# Nanobody replacements against a RelE/ParE family toxin

The target is a type II toxin-antitoxin system RelE/ParE family toxin from Bacteroidota.

Target sequence: MKREIRLSKRAMQKLDSLLVYLEEEWSTKVKYEFVQKLDKSLKQIQKLPDSFPESEKIRGLRKCVVTKQTTVFYRYSEATIDVVTIFDNRKNPKSLKKETKE

Starting nanobody, numbered sequentially along the chain: QVQLVETGGGLVQAGGSLRLSCAASGNILRFDLMGWYRQAPGKQRELVAAITNAGWVVYADSVQGRFTISRDNAKNAVYLQMNSLTPEDTAVYFCNARIRLGRRGRGAINYWGQGTQVTVSS

Folding the sequences together gives this model.
């Protein structure tokens, strides 16, 4: 069964900002390489959503490290993978609680 | 040039369903995001649903669970299945396609359809 990958509005906004940053401050190539890594990670989550560790700070939330700088936080159900945020790993961990509120 | 053509709008009773279609000229893989916005009289245009070229979706809170967006890359089309409609869903619905710009042109180029009216009667 293939779950639908849903991004929260916050996650989509974070993704848009990151892609703009990567293209402008690095290159179109770096942006595409990141998109490929993100796609691969989301497909891995989609196939085996239980294979990634749970967050110690936030119950029911799992994490997948995409790059050294970027982690996807998600929940899942039988039908969906719900990406709650795409988090910049350099930020203060306390901001994660704010980003994961509905 | 990019042309977006919406079909499927109309009048429906509350609790009913409609399916909107947006056909795009050219290959829709060039757009990083396609989707639907709506605008009711006197209100600002708001996002309803969007889908990336990888198939990742986002919904407005007010439609989540009732609306489903999908894309068919071979037909260059995006669809919005709208179930359990209420009068608050009454609006003009616009198809949107976005190409994100790099370097000089920060932000994006957005292409819009002409809009299709959806009216939900009580």
């Amino acid at each position: 069964m293939k779950r639908e990958i849903r991004l929260s509005k916050r996650a989509m906004q974070k993704l848009d900002s990151l892609l703009v940053y990567l293209e402008e401050e690095w290159s179109t190539k770096v942006k595409y390489e990141f998109v490929q890594k993100l796609d691969k990670s989301l497909k891995q989550i989609q196939k085996l959503p239980d294979s990634f560790p749970e967050s110690e700070k936030i119950r029911g939330l799992r994490k997948c490290v995409v790059t050294k700088q970027t982690t996807v936080f998600y929940r899942y159900s039988e039908a969906t993978i719900d990406v709650v945020t795409i988090f910049d790993n350099r930020k203060n961990p306390k901001s994660l609680k704010k980003e994961t509120k509905e | 040039q990019v042309q977006l053509v919406e079909t499927g709008g109309g009048l429906v009773q509350a609790g009913g369903s409609l399916r909107l279609s947006c056909a795009a000229s050219g290959n829709i893989l060039r757009f990083d995001l396609m989707g639907w916005y709506r605008q009711a009289p006197g209100k600002q245009r708001e996002l309803v649903a969007a889908i990336t070229n990888a198939g990742w979706v986002v919904y407005a809170d007010s439609v989540q669970g009732r609306f489903t967006i999908s894309r068919d890359n071979a037909k260059n089309a995006v669809y919005l299945q709208m179930n359990s409609l209420t009068p608050e869903d009454t609006a003009v619905y616009f198809c949107n396609a976005r190409i994100r710009l790099g370097r000089r042109g920060r932000g994006a180029i957005n292409y819009w359809g002409q809009g299709t009216q959806v009216t939900v009667s009580s």

All structures and binding changes described here are computational predictions, not experimental observations.

## 1. Trp56Ile

Trp56Ile in CDR2 is predicted to impair binding severely relative to the starting design. The tryptophan lies against target Ile5, Leu7, Leu15, Leu38, Asp39 and Leu42, a mostly hydrophobic patch between strand and helices. The mutant has no reliable pose, probably because isoleucine is too small to span that patch.

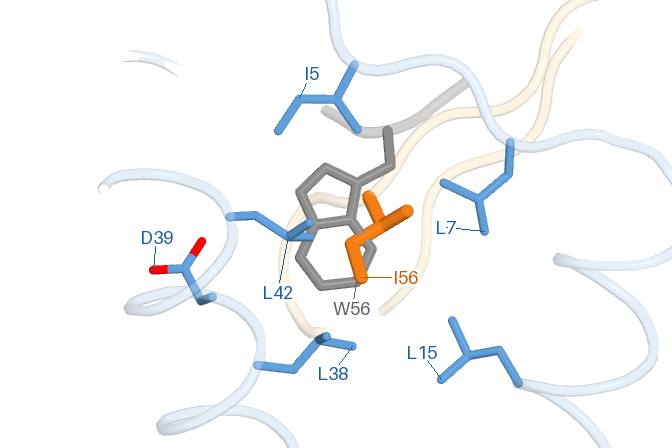
Trp56Ile with target Ile5, Leu7, Leu15, Leu38, Asp39 and Leu42; close-ups show the old side chain in gray, the new in orange and target residues in blue. Here and below, any dashes link polar atoms that lie close in one sampled model; a bond that most other predictions lack is treated as absent in the text.

## 2. Val57Arg

The CDR2 mutant Val57Arg ranks far lower than the running best, still the starting design. Valine rests against target Glu4 and Arg6 while its backbone hydrogen-bonds to that of Ile5 and Leu7, as in a β-sheet. Arginine leaves the placement uncertain, suggesting that this pairing depends on valine's compact, strand-favoring shape.

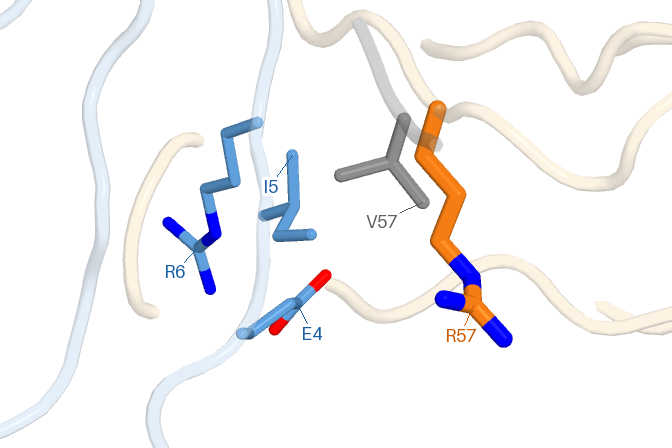
Val57Arg beside target Glu4, Ile5 and Arg6.

## 3. Arg100Leu

Arg100Leu in CDR3 comes out about level in the prediction and is not kept. Arginine forms a salt bridge with target Asp16 and touches Val20, whereas leucine packs against Asp16, Leu19 and Val20. Binder Asp32 also trades its proximity to target Asp16 for a salt bridge with Lys31, and binder Leu33 settles against target Met12. These gains may offset the lost bridge.

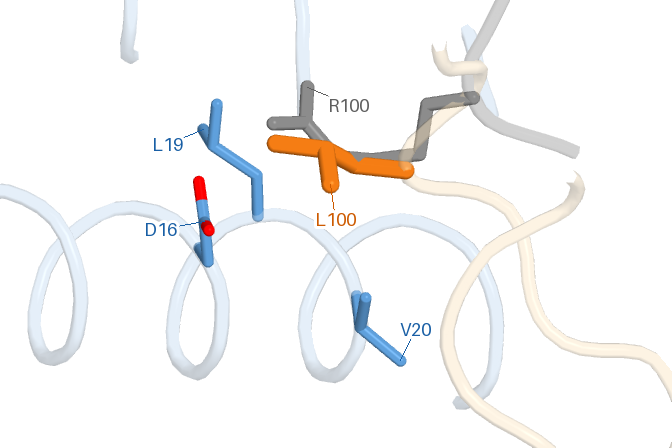
Arg100Leu with target Asp16, Leu19 and Val20.

## 4. Thr52Ser and Val58Ser

Together, Thr52Ser and Val58Ser in CDR2 underperform badly in silico. Both original residues touch target Met12, and Val58 also meets Lys9. The mutant cannot be docked with confidence. Serine offers less nonpolar surface, a plausible cause, though neither replacement can be blamed individually.

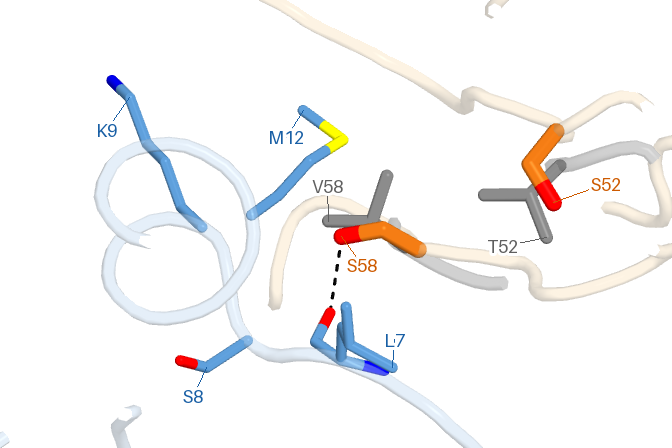
Thr52Ser and Val58Ser near target Leu7, Ser8, Lys9 and Met12.

## 5. Val57Ala

With Val57Ala, the nanobody is expected to be a much weaker binder. No dependable pose emerges. Alanine has the same backbone hydrogen-bonding groups, so the loss likely lies in valine's packing against target Glu4 and Arg6 and its preference for an extended strand.

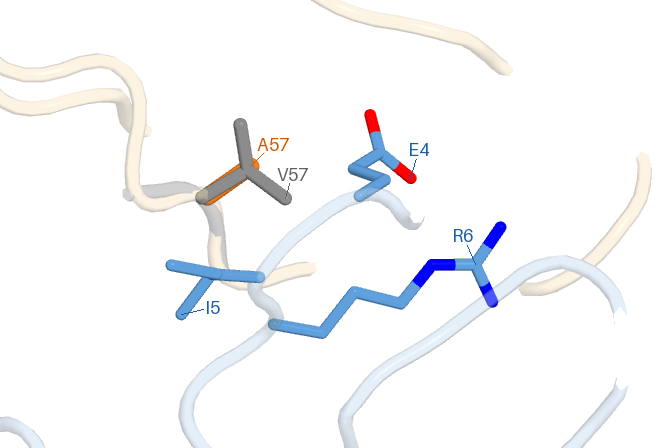
Val57Ala laid onto the earlier pose, with target Glu4, Ile5 and Arg6.

## 6. Trp56Val

Trp56Val comes out far behind in the prediction. Like isoleucine, valine leaves the complex poorly defined. Hydrophobicity alone appears insufficient to replace a ring system that reaches from target Ile5 and Leu7 across to Leu38 and Leu42.

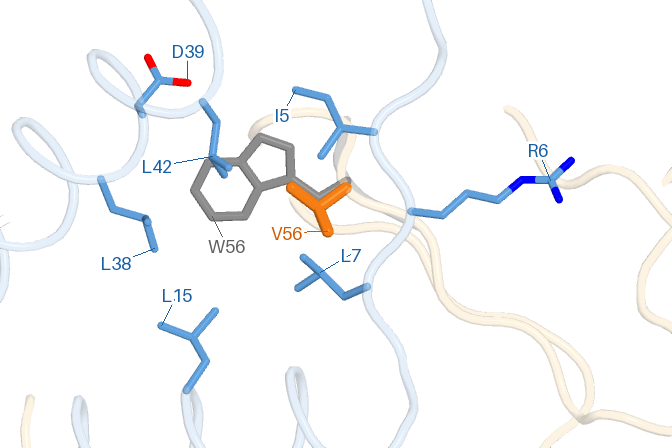
Trp56Val laid onto the earlier pose, with target Ile5, Leu7, Leu15, Leu38 and Leu42.

## 7. Leu33Ile

Leu33Ile in CDR1 ranks lower than the running best. Leucine only grazes target Met12, and isoleucine grazes Met12 and Asp16. Binder Val58 gains contact with target Leu7, and binder Asp32 is no longer close to the like-charged target Asp16. These changes do not explain the decline.

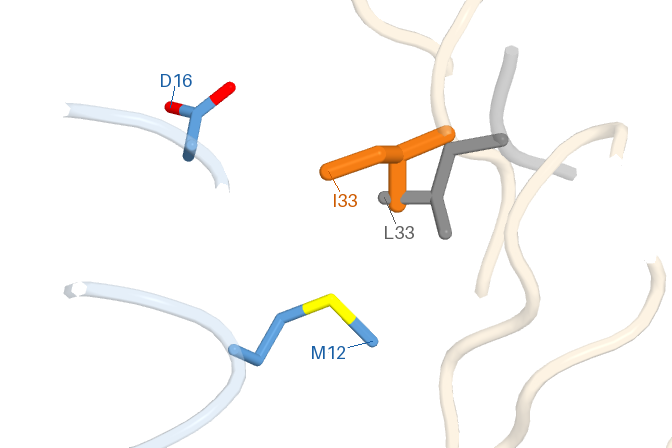
Leu33Ile near target Met12 and Asp16.

## 8. Val57Phe

Val57Phe is predicted to impair binding sharply. No convincing pose remains to preserve the pairing with target Ile5 and Leu7. Since arginine, alanine and phenylalanine all fare poorly, the site beside target Glu4 and Arg6 seems to require something near valine's size and β-branched shape.

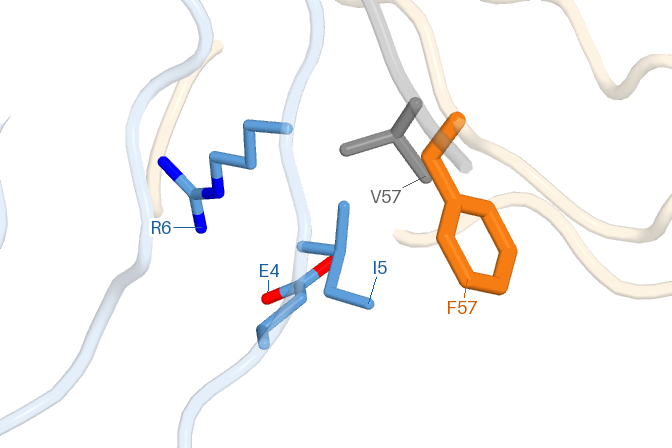
Val57Phe beside target Glu4, Ile5 and Arg6.

## 9. Tyr59His

The CDR2 mutant Tyr59His underperforms by a wide margin in silico. Tyrosine lies against target Arg6, and with histidine the binding mode becomes uncertain. The smaller, more polar ring is probably a poorer partner for the arginine side chain.

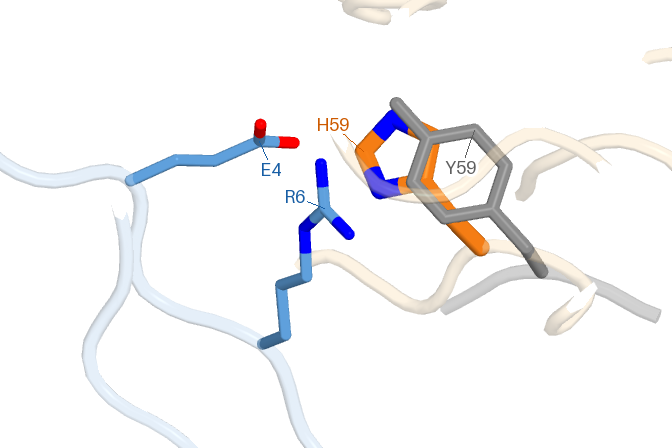
Tyr59His with target Glu4 and Arg6.

## 10. Arg30Ser

Arg30Ser in CDR1 leaves predicted binding essentially unchanged, so the starting design remains the running best. Neither side chain makes lasting contact with the target. Binder Asp32 again loses its proximity to target Asp16, with no evident benefit.

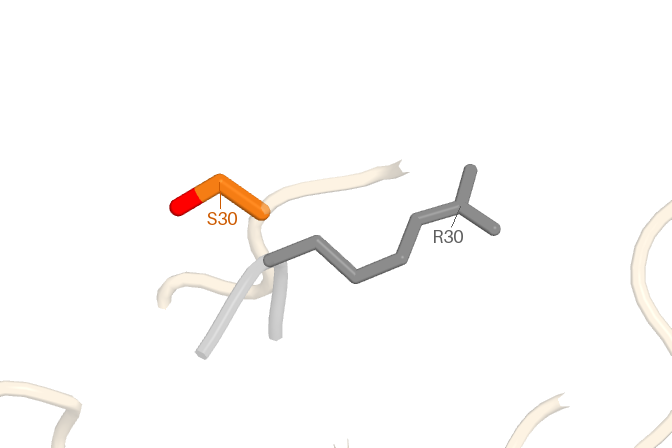
Arg30Ser, with no target residue close enough to draw.

## 11. Trp56Gln

Trp56Gln ranks far lower than the running best. Glutamine puts a flexible polar group where the target offers Ile5 and several leucines, and the pose is again unresolved. All three replacements here remove the broad aromatic surface, which is likely what anchors CDR2.

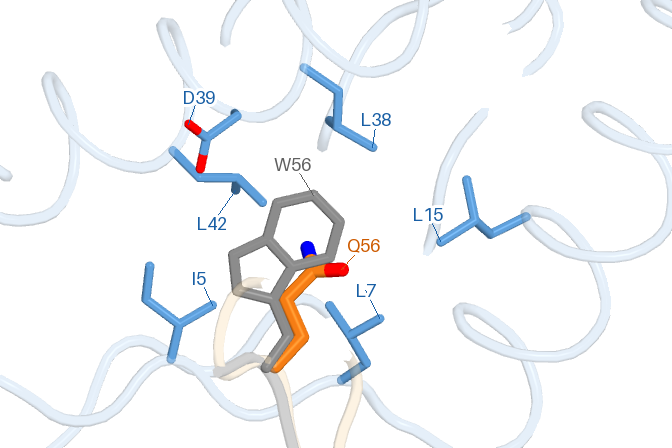
Trp56Gln laid onto the earlier pose, with target Ile5, Leu7, Leu15, Leu38, Asp39 and Leu42.

## 12. Arg104Trp

Arg104Trp in CDR3 comes out far ahead in the prediction and becomes the running best. Arginine has no persistent target contact, and tryptophan only brushes target Glu23 and Thr28, but the pose shifts. Binder Arg30 now forms a salt bridge with target Asp39, although near the like-charged Lys43, and binder Phe31 meets target Val35. Binder Arg100 leaves target Val20, and binder Asp32 moves away from target Asp16. The benefit may be indirect, since tryptophan's own contacts hardly account for it.

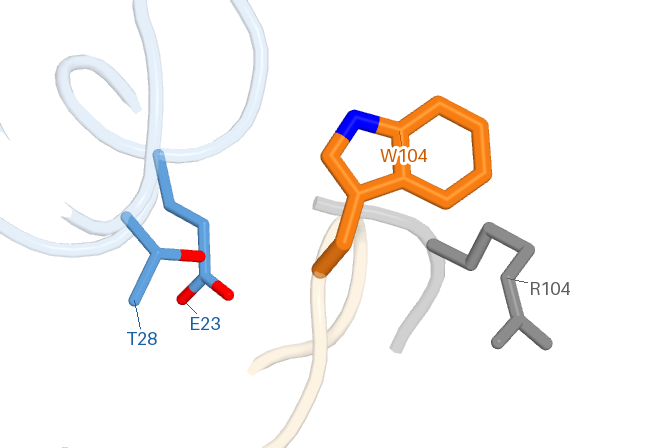
Arg104Trp with target Glu23 and Thr28, the old binder laid onto the new pose.

## 13. Tyr59His and Arg98Lys

Adding Tyr59His and the CDR3 replacement Arg98Lys to the Trp104 design gives what is expected to be a far weaker binder. Tyr59 normally contacts target Arg6, and Arg98 forms a salt bridge with target Asp16; the mutant has no trustworthy pose. Histidine alone had that effect on the starting design, so little can be concluded about lysine.

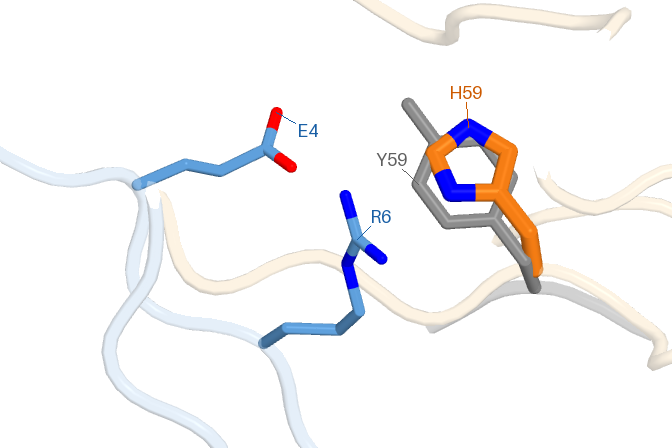
Tyr59His laid onto the earlier pose, with target Glu4 and Arg6.

## 14. Ala54Lys

Ala54Lys in CDR2 is predicted to improve binding and joins Trp104 in the running best. Alanine scarcely reaches target Asp39, while lysine packs along Val35 and Asp39. Its long aliphatic stem and positive tip plausibly suit these nonpolar and acidic neighbors. The pose shifts again, and binder Tyr59 now touches and hydrogen-bonds to target Glu4. The recently gained contacts of binder Arg30 and Phe31 disappear, as does Arg30's proximity to target Lys43.

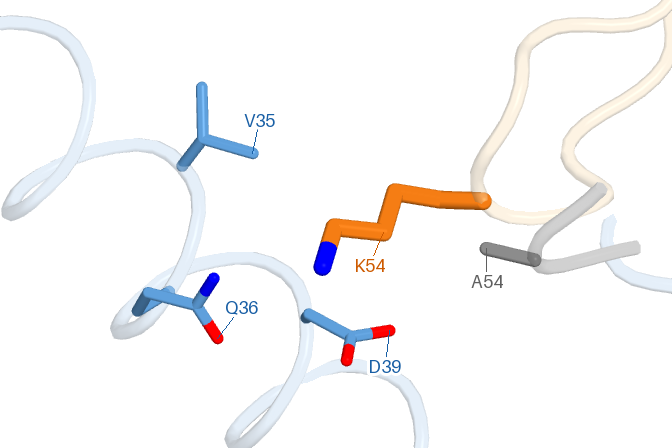
Ala54Lys with target Val35, Gln36 and Asp39.

## 15. Tyr59Arg and Arg98Lys

The pair Tyr59Arg and Arg98Lys ranks far below the running best. Arg59 forms a salt bridge with target Glu4, but puts a positive charge beside target Arg6, where tyrosine had packed. Lys98 fails to keep the bridge to target Asp16. Binder Val57 also loses contact with target Arg6, while binder Val58 and Gln64 gain contacts with target Leu7 and Arg6, respectively. Repulsion, the lost bridge or both could be responsible.

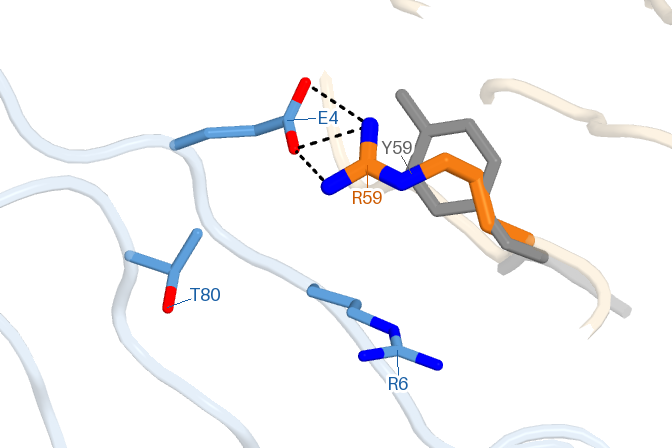
Tyr59Arg with target Glu4, Arg6 and Thr80.

## 16. Tyr59His and Gly102Tyr

Combining Tyr59His with Gly102Tyr in CDR3 yields a mutant that underperforms in silico. Glycine only skims target Glu23, whereas Tyr102 lies against Leu19, Val20, Glu23 and Lys31. However, His59 loses the hydrogen bond to target Glu4 and the packing on Arg6, and binder Val58 leaves target Met12. Histidine is the likelier liability given its earlier showing, but Tyr102 is not tested alone.

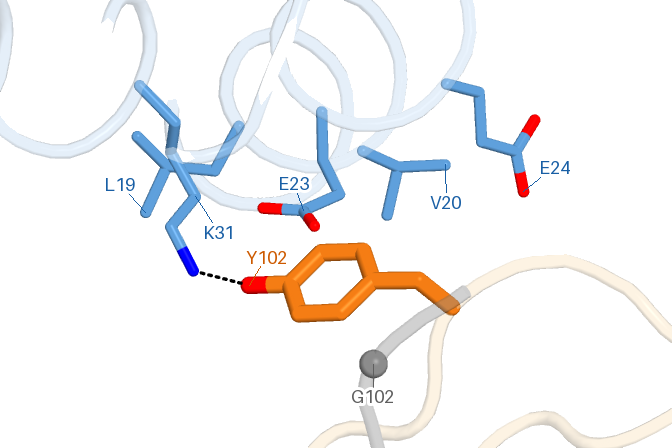
Gly102Tyr with target Leu19, Val20, Glu23, Glu24 and Lys31, the old binder laid onto the new pose.

## 17. Arg100Met and Arg103Gly

Arg100Met with Arg103Gly, both in CDR3, outperforms the running best in silico, and both are carried forward. Position 100 exchanges its salt bridge to target Asp16 for packing against Tyr32. Arg103 had only brushed target Glu24, and Gly103 lightly touches Asp16, Leu19 and Val20.

Binder Leu33 and Trp104 now pack against target Met12, and the Gly102 backbone hydrogen-bonds to target Lys31. In CDR2, Trp56, Val58 and Tyr59 lose packing with target Leu15, Met12 and Glu4, respectively. A more flexible, less charged CDR3 may fit the helices better, though the two replacements' contributions cannot be separated.

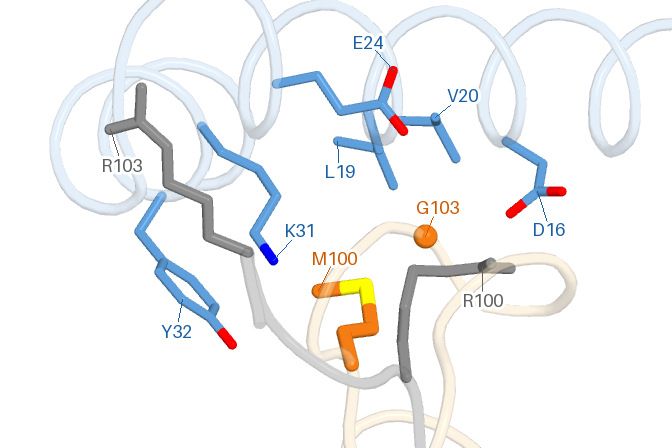
Arg100Met and Arg103Gly with target Asp16, Leu19, Val20, Glu24, Lys31 and Tyr32.

## 18. Gly102Glu

Gly102Glu comes out far behind the running best in the prediction. The backbone hydrogen bond to target Lys31 is lost, and glutamate makes only glancing contact with the like-charged target Glu23. Binder Met100 leaves target Tyr32, and binder Trp104 leaves target Met12 and Leu15, which binder Val58 and Trp56 contact again. This reversal suggests that the CDR3 arrangement relies on glycine's backbone freedom.

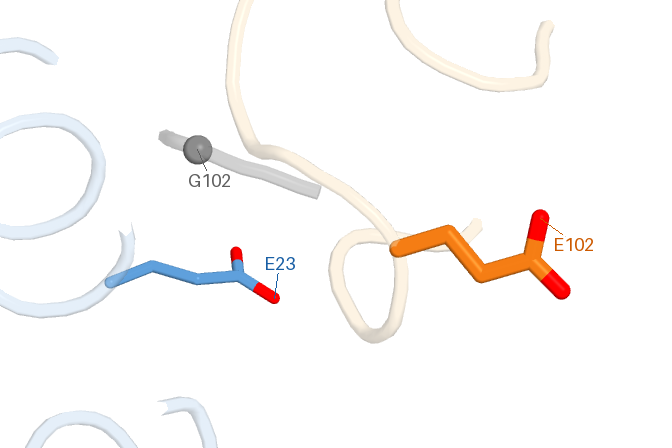
Gly102Glu near target Glu23, the old binder laid onto the new pose.

## The best design and what the target wants

The best design is mutant 17, carrying Ala54Lys, Arg100Met, Arg103Gly and Arg104Trp. It is expected to be a much stronger binder than the starting design, and its interface is predicted with confidence.

Final sequence: QVQLVETGGGLVQAGGSLRLSCAASGNILRFDLMGWYRQAPGKQRELVAAITNKGWVVYADSVQGRFTISRDNAKNAVYLQMNSLTPEDTAVYFCNARIMLGGWGRGAINYWGQGTQVTVSS

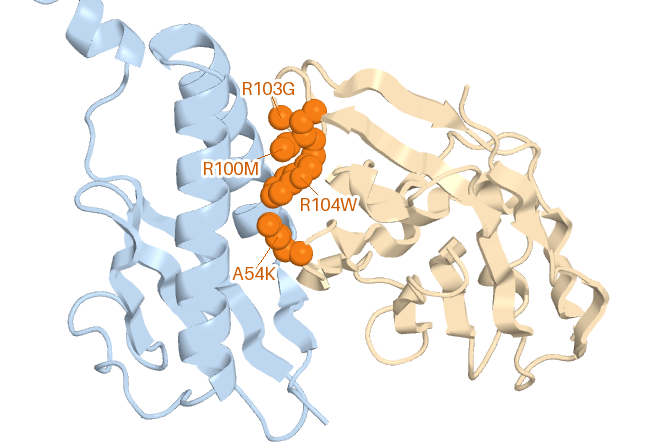
The final complex, with the target pale blue, the binder pale orange and side chains that differ from the start as orange spheres.

The predictions favor keeping the CDR2 anchor: a large aromatic Trp56 against target Ile5, Leu7, Leu38 and Leu42, a compact Val57 paired with the target strand, and Tyr59 against target Arg6 with a hydrogen bond to Glu4. A long, positive Lys54 suits the adjacent helix, where it touches target Asp39 and, in the final design, hydrogen-bonds to Gln36.

In CDR3, they favor nonpolar side chains supported by glycines. Trp104 ends up covering target Met12, Leu15, Asp16 and Leu19, while Met100 meets target Tyr32 and Arg106 meets target Val20. Backbone hydrogen bonds link Gly102 to target Lys31, and Trp104 and Gly105 to target Asp16, so the salt bridge from position 100 appears dispensable.

The predictions argue against smaller side chains at binder position 56, departures from valine at 57, histidine at 59, isoleucine at 33 and glutamate at 102. Serines at 52 and 58, arginine at 59, lysine at 98 and tyrosine at 102 also warrant caution, although they fare poorly only in combinations and are never tested alone.